Side-chain preferences of a minibinder against glutaredoxin

The target is glutaredoxin, a small redox protein that uses glutathione to reduce disulfides.

Target sequence: MANIEIYTKATCPFCHRAKALLNSKGVSFQEIAIDGDAVKREEMIKRSGRTTVPQIFIDAQHIGGCDDLYALDARGGLDPLLR

The site spans a largely charged helix, neighbouring loops and a patch where two other helices begin. The binder is a helical miniprotein of 94 residues.

Starting binder sequence: SNNEELEAINLVKSVFPKEAKKAIKEAKKEKDDDKKKVIFSYLLDDIMDKDPDLMIKLYKLAAKIKGEPYEFTESAVERQIEKLVEIFINYAKQ

A model of the two together, with the target as the first chain:
């Protein structure tokens, strides 16, 4: 089973859209909320080089944000990573 | 440009003076750019939660500074936020 981590904020519509795609694949994922959490925010920044949510990791590989996840799926690359 | 960059900073300092002063002071003490990014990303999140209309003005300024039309797509918002964080980091280094 793939280890899926997604950094999120409650007020982010792109986070909801990314989770909707993962849910449509029938997979579990660990949601890491950074709302009011400087430690998790710094962790996301260091791991991804980005300051914005969402940031998605599959088996510790940085996938990117919502658009990156959807683009990966559109080219057939997401399902193999989820197996 | 310098004018739009100063406008963005001054808007935040005018509406959220305590929060801006604290963030700038804390960032000046930091040697680690990732920690400076944390500080200013918190400031921008706080603005978004408390005054989303101000945050929209800041997005528009960031887009204008980058020479881009204002858009509310994930990639555009990311570029706008990254630009705003950069602006504050550079301001704190003065």
């Amino acid at each position: 089973m793939a280890n899926i981590e997604i950094y999120t904020k409650a007020t982010c519509p792109f986070c909801h859209r990314a989770k909707a795609l993962l849910n449509s694949k029938g997979v579990s994922f660990q949601e890491i909320a950074i709302d009011g959490d400087a430690v998790k925010r710094e962790e996301m920044i260091k791991r991804s080089g980005r300051t914005t949510v969402p940031q998605i990791f599959i088996d510790a590989q940085h996938i990117g944000g919502c658009d990156d996840l959807y683009a990966l799926d559109a080219r057939g690359g997401l399902d193999p990573l989820l197996r | 440009s310098n004018n739009e960059e100063l406008e963005a900073i001054n808007l935040v300092k005018s509406v959220f003076p305590k929060e801006a002063k604290k963030a700038i002071k804390e960032a000046k003490k930091e040697k680690d750019d990732d920690k400076k990014k944390v500080i200013f990303s918190y400031l921008l999140d706080d603005i978004m939660d408390k005054d989303p209309d101000l945050m929209i003005k800041l997005y528009k300024l960031a887009a204008k500074i980058k020479g881009e039309p204002y858009e509310f797509t994930e990639s555009a918002v990311e570029r706008q936020i990254e630009k705003l964080v950069e602006i504050f980091i550079n301001y704190a280094k003065q």

The binder's helix 3 lies along the target helix carrying A38, R41, E42, I45 and K46, and also reaches target K9. Its helix 5 meets the target loop around R50, T51 and T52, plus the patch formed by F14, G65, C66 and D67.

All structures here are computed, and every verdict on binding is a prediction from a modelled interface, not a measurement. Each variant is built on and compared with the best design so far, called the working design.

1. D34I is predicted to improve affinity for the target greatly. On helix 3, both the old aspartate and the new isoleucine rest against target I45 and K46. The partners stay the same, so the likely gain is a better chemical match: a branched hydrocarbon suits an isoleucine and the aliphatic stem of a lysine. D34I enters the working design.

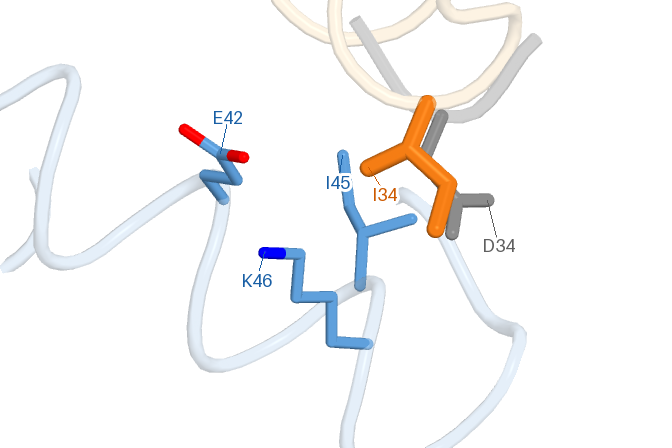
D34I with target E42, I45 and K46, showing the old side chain in gray, the new one in orange and target residues in blue. The close-ups each come from a single predicted structure, whose polar contacts are dashed; the text goes by what most predictions agree on, which may be fewer bonds.

2. Binding-wise, the K35H variant is predicted to be impaired. The helix 3 lysine forms a salt bridge with target E42. Histidine still touches that glutamate and hydrogen-bonds to it, but is mostly neutral and probably a poor substitute for a full charge. Binder S41 also loses its hydrogen bond to target R41. K35 stays.

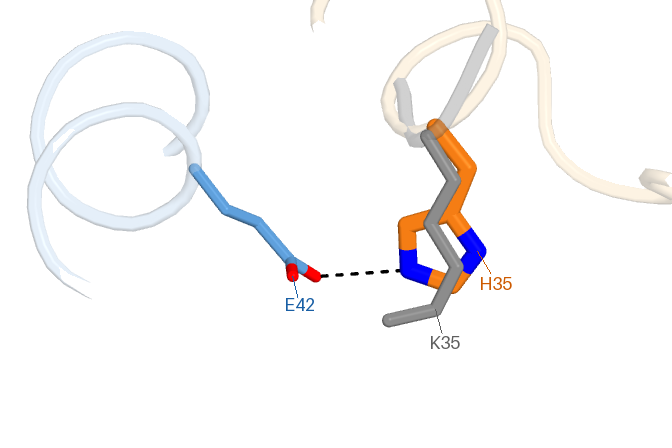
K35H beside target E42.

3. Relative to the working design, D49A+E74Y+E82R is predicted to strongly disfavor complex formation. On helix 3, A49 gives up a marginal contact with target T11. On helix 5, Y74 trades hydrogen bonds to the backbone of target C66 and D67 for others to T52, Q55 and the P54 backbone. R82 loses the glutamate's hydrogen bonds to target T51 and brings positive charge near target R50. The blame cannot be assigned to one replacement, and none is kept.

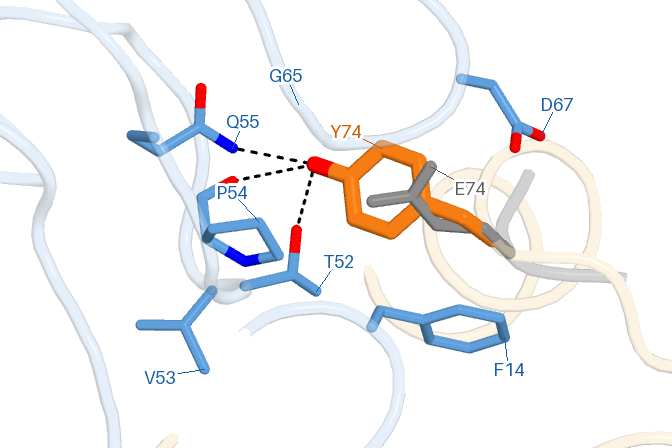
E74Y among target F14, T52, P54, Q55 and D67.

4. What D45Y does, basically, is reduce predicted binding. The helix 3 aspartate forms salt bridges with target K9 and R41. Tyrosine lies against both, touches the target's I34 and hydrogen-bonds to the backbone of target V53, while binder D49 pairs with K9. These additions apparently fail to repay the original charge pairing, so D45 stays.

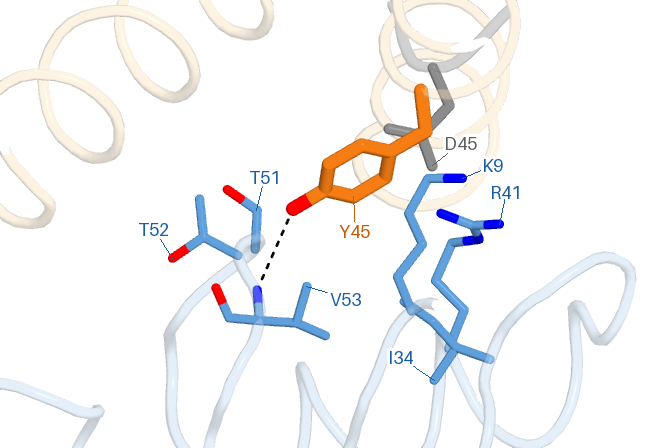
D45Y with target K9, I34, R41 and V53.

5. E74F comes out as roughly affinity-neutral in the prediction. Glutamate hydrogen-bonds to the backbone of target C66 and D67, though it sits near D67's negative charge. Phenylalanine gives up those side-chain bonds but spreads onto target T52, V53 and P54 while still touching F14. Broader packing and relief from repulsion may balance the loss. The working design keeps E74.

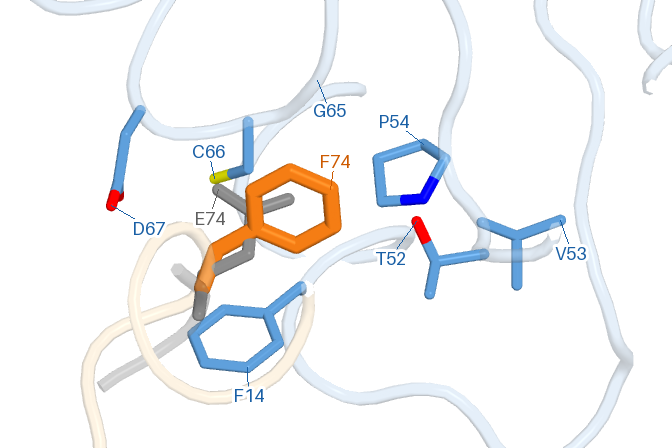
E74F among target F14, T52, V53, P54, C66 and D67.

6. Predicted binding to the target under I34Q is severely impaired. Isoleucine sits against target I45 and K46, whereas the glutamine variant cannot be placed reliably, leaving no new contacts to interpret. With aspartate also faring poorly, this position seems to need hydrophobic character, beyond simply being uncharged. Binder I34 stays.

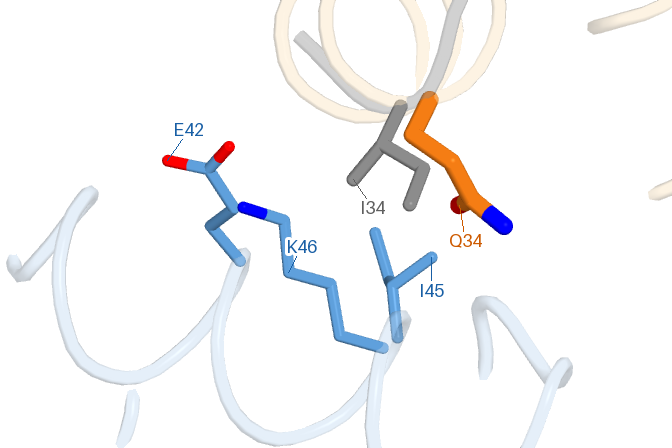
I34Q near target E42, I45 and K46.

7. D45A is expected to weaken affinity sharply. Alanine removes the carboxylate that pairs with target K9 and R41, and no dependable bound arrangement emerges. Unlike tyrosine, it offers little packing in exchange, which may explain the larger penalty. D45 is retained.

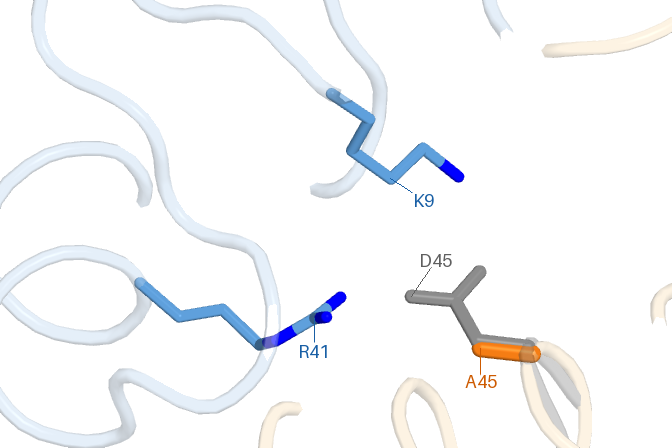
D45A laid onto the earlier design's pose, with target K9 and R41.

8. In terms of predicted binding, the S41E variant is badly impaired. This helix 3 serine hydrogen-bonds to target R41. Glutamate could in principle pair with that arginine, but the modelled complex is too uncertain to read. One possibility is that a longer, charged side chain does not fit here. S41 stays.

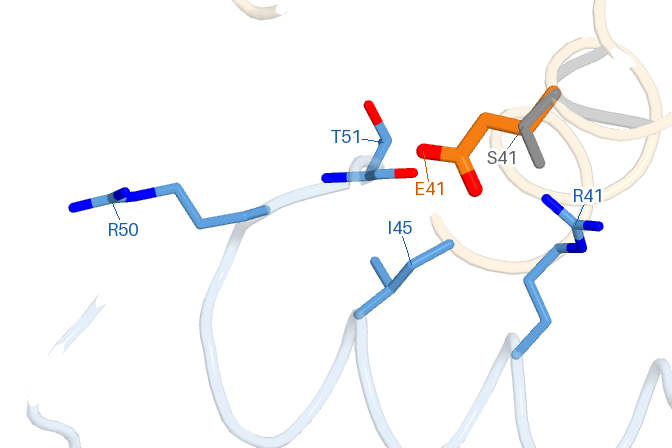
S41E laid onto the earlier design's pose, with target R41, I45, R50 and T51.

9. Compared with the working design, V38H seems to strongly disfavor the modelled complex. Valine on helix 3 nestles against target A38, R41 and E42, and with histidine the binder has no convincing placement. A larger, polar ring probably fits poorly where the two helices meet. V38 is kept.

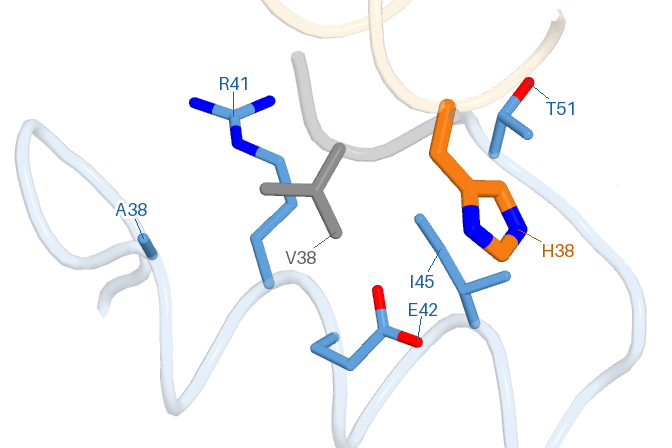
V38H facing target A38, R41, E42 and I45.

10. What F72V does is boost predicted binding. The phenylalanine, in a binder loop, only grazes target F14, and valine makes no consistent target contact. Elsewhere, binder E78 gains packing against target R50 and a hydrogen bond to Q55. The effect may be indirect, through how helix 5 settles, since position 72's own contacts do not explain it. F72V joins the working design.

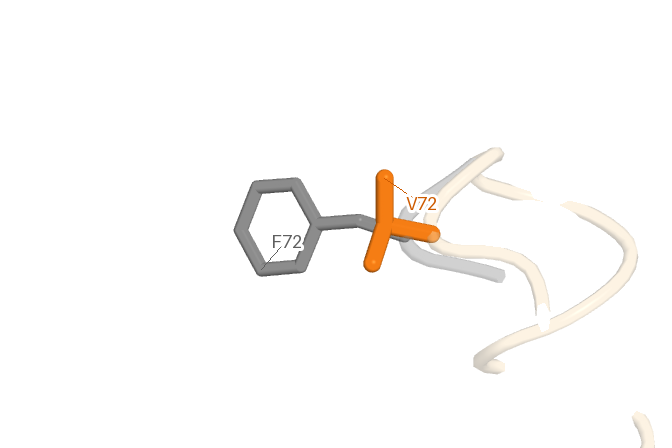
F72V, with no target residue close enough to be drawn.

11. The computed verdict on E74L is affinity-reducing. Leucine still touches target F14, C66 and D67, but cannot make glutamate's hydrogen bonds to the backbone, and binder E78 loses its salt bridge to target R50. Leucine also covers less of the target than phenylalanine does, so it plausibly offers too little compensation. E74 stays.

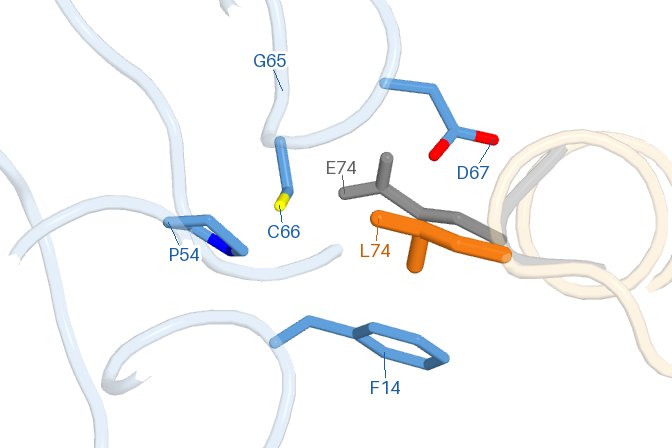
E74L with target F14, P54, G65, C66 and D67.

12. Binding under V38D is predicted to be greatly impaired. Valine leans on target R41 and E42, while the aspartate variant yields no trustworthy complex. Burying a carboxylate near target E42 is likely costly. Together with V38H, this suggests a need for a compact, nonpolar side chain, and V38 remains.

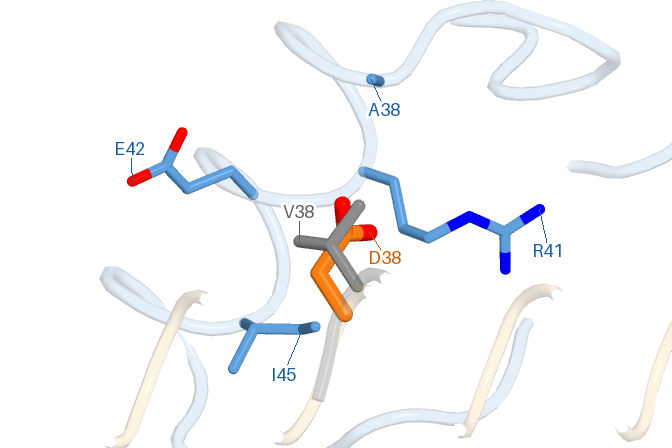
V38D facing target A38, R41, E42 and I45.

13. Y42M improves modelled affinity for the target. The helix 3 tyrosine hydrogen-bonds to the backbone of target D37 and A38, and contacts A38 and R41. Methionine drops the hydrogen bonds, keeps the packing and adds target G36. A flexible chain may settle here more easily than a rigid ring, although helix 5 sheds some contacts. Y42M is carried forward.

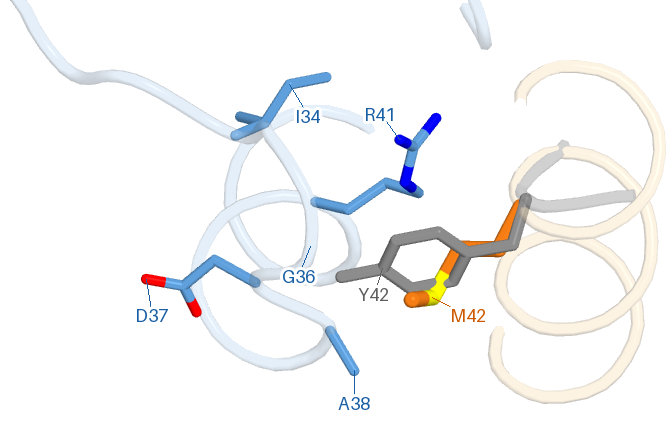
Y42M beside target G36, D37, A38 and R41.

14. Binding-wise, the D45L variant is computed to be impaired. The salt bridges to target K9 and R41 vanish, and the binder shifts, with leucine against target I34, R41, I45 and T51. The binder's own I34 loses touch with target I45 and K46. Again, extra packing appears unable to replace the charge pairing, so D45 stays.

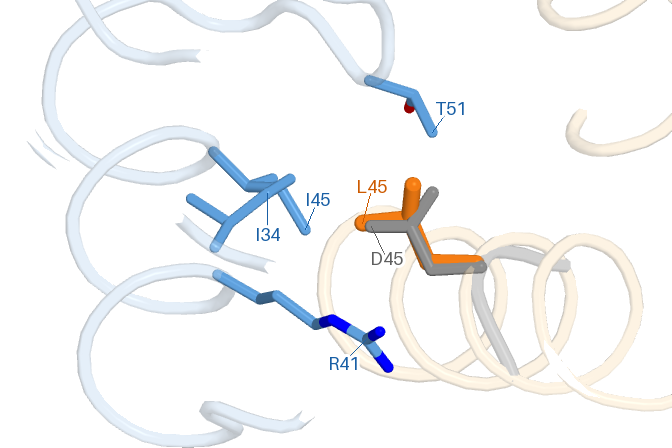
D45L with the old binder laid onto the new pose, alongside target I34, R41, I45 and T51.

15. Against the working design, E74R is expected to disfavor complex formation heavily. Arginine touches target F14 and D67 and hydrogen-bonds to the V53 backbone, but loses contact with G65 and C66, along with the bonds to the C66 and D67 backbone. That local fit seems to matter more than offering D67 an opposite charge. E74 is retained.

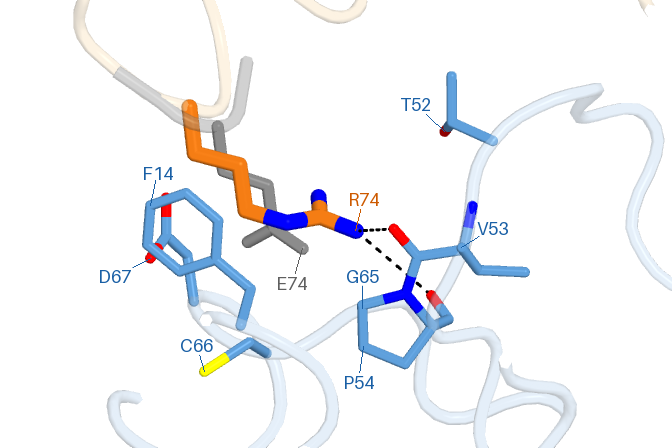
E74R among target F14, V53, G65, C66 and D67.

16. What D33Y+E78N+I81Y does, overall, is boost predicted binding. Position 33, on helix 3, has no lasting target contact before or after. On helix 5, N78 keeps the hydrogen bond and packing with target T52 but gives up the salt bridge to R50. Y81 covers target T51 as well as the T52 that isoleucine touches. The wider coverage may help, but no replacement is tested alone. All three enter the working design.

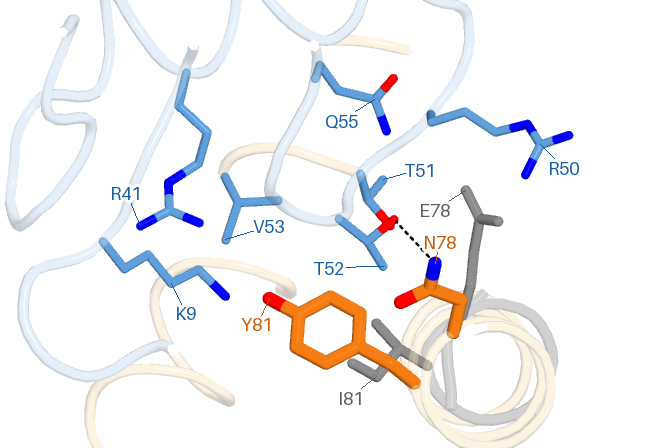
E78N+I81Y with target R50, T51, T52 and Q55.

17. M42E rates as about affinity-neutral in the model. Methionine contacts target G36, A38 and R41, whereas glutamate touches only R41. The arginine's positive charge might offset the lost packing, though no salt bridge appears. The working design keeps M42.

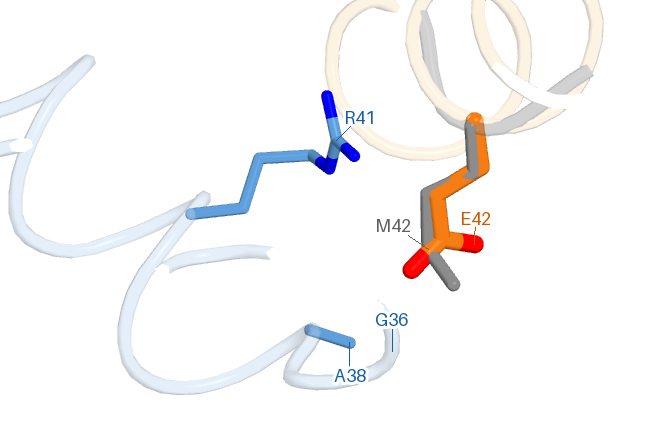
M42E beside target G36, A38 and R41.

The best design overall is the one from variant 16, carrying D33Y+D34I+Y42M+F72V+E78N+I81Y. It is predicted to bind far better than the start, and its interface is modelled with confidence.

Final binder sequence: SNNEELEAINLVKSVFPKEAKKAIKEAKKEKDYIKKKVIFSMLLDDIMDKDPDLMIKLYKLAAKIKGEPYEVTESAVNRQYEKLVEIFINYAKQ

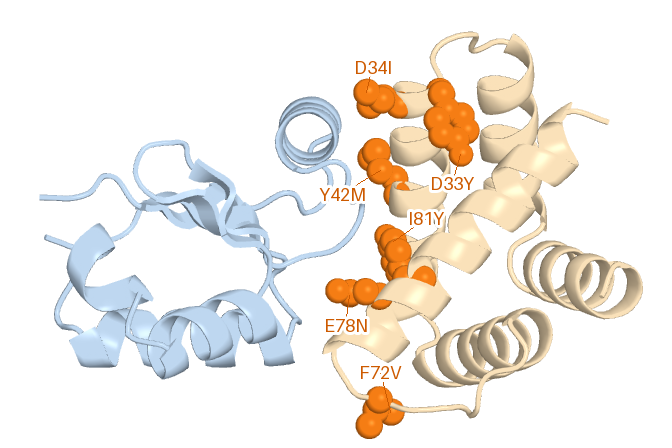
The whole final complex, with the target pale blue, the binder pale orange and side chains that differ from the start as orange spheres.

For this target, the predictions favor a binder whose helix 3 pairs nonpolar packing with matched charges. That means a hydrophobic residue at 34 against target I45 and K46, a compact valine at 38, lysine at 35 for target E42, and aspartate at 45 for target K9 and R41. A small serine suits 41, while 42 accepts a flexible methionine or glutamate. In the loop, valine is preferred over phenylalanine at 72.

On helix 5, they favor glutamate at 74 bonding to the backbone of target C66 and D67, with phenylalanine a comparable alternative. Binder N78, Y81 and E82 cover target T51 and T52, though their individual contributions are unresolved. The predictions argue against polar residues at 34 or 38, histidine at 35, glutamate at 41, losing the charge at 45, and leucine or arginine at 74.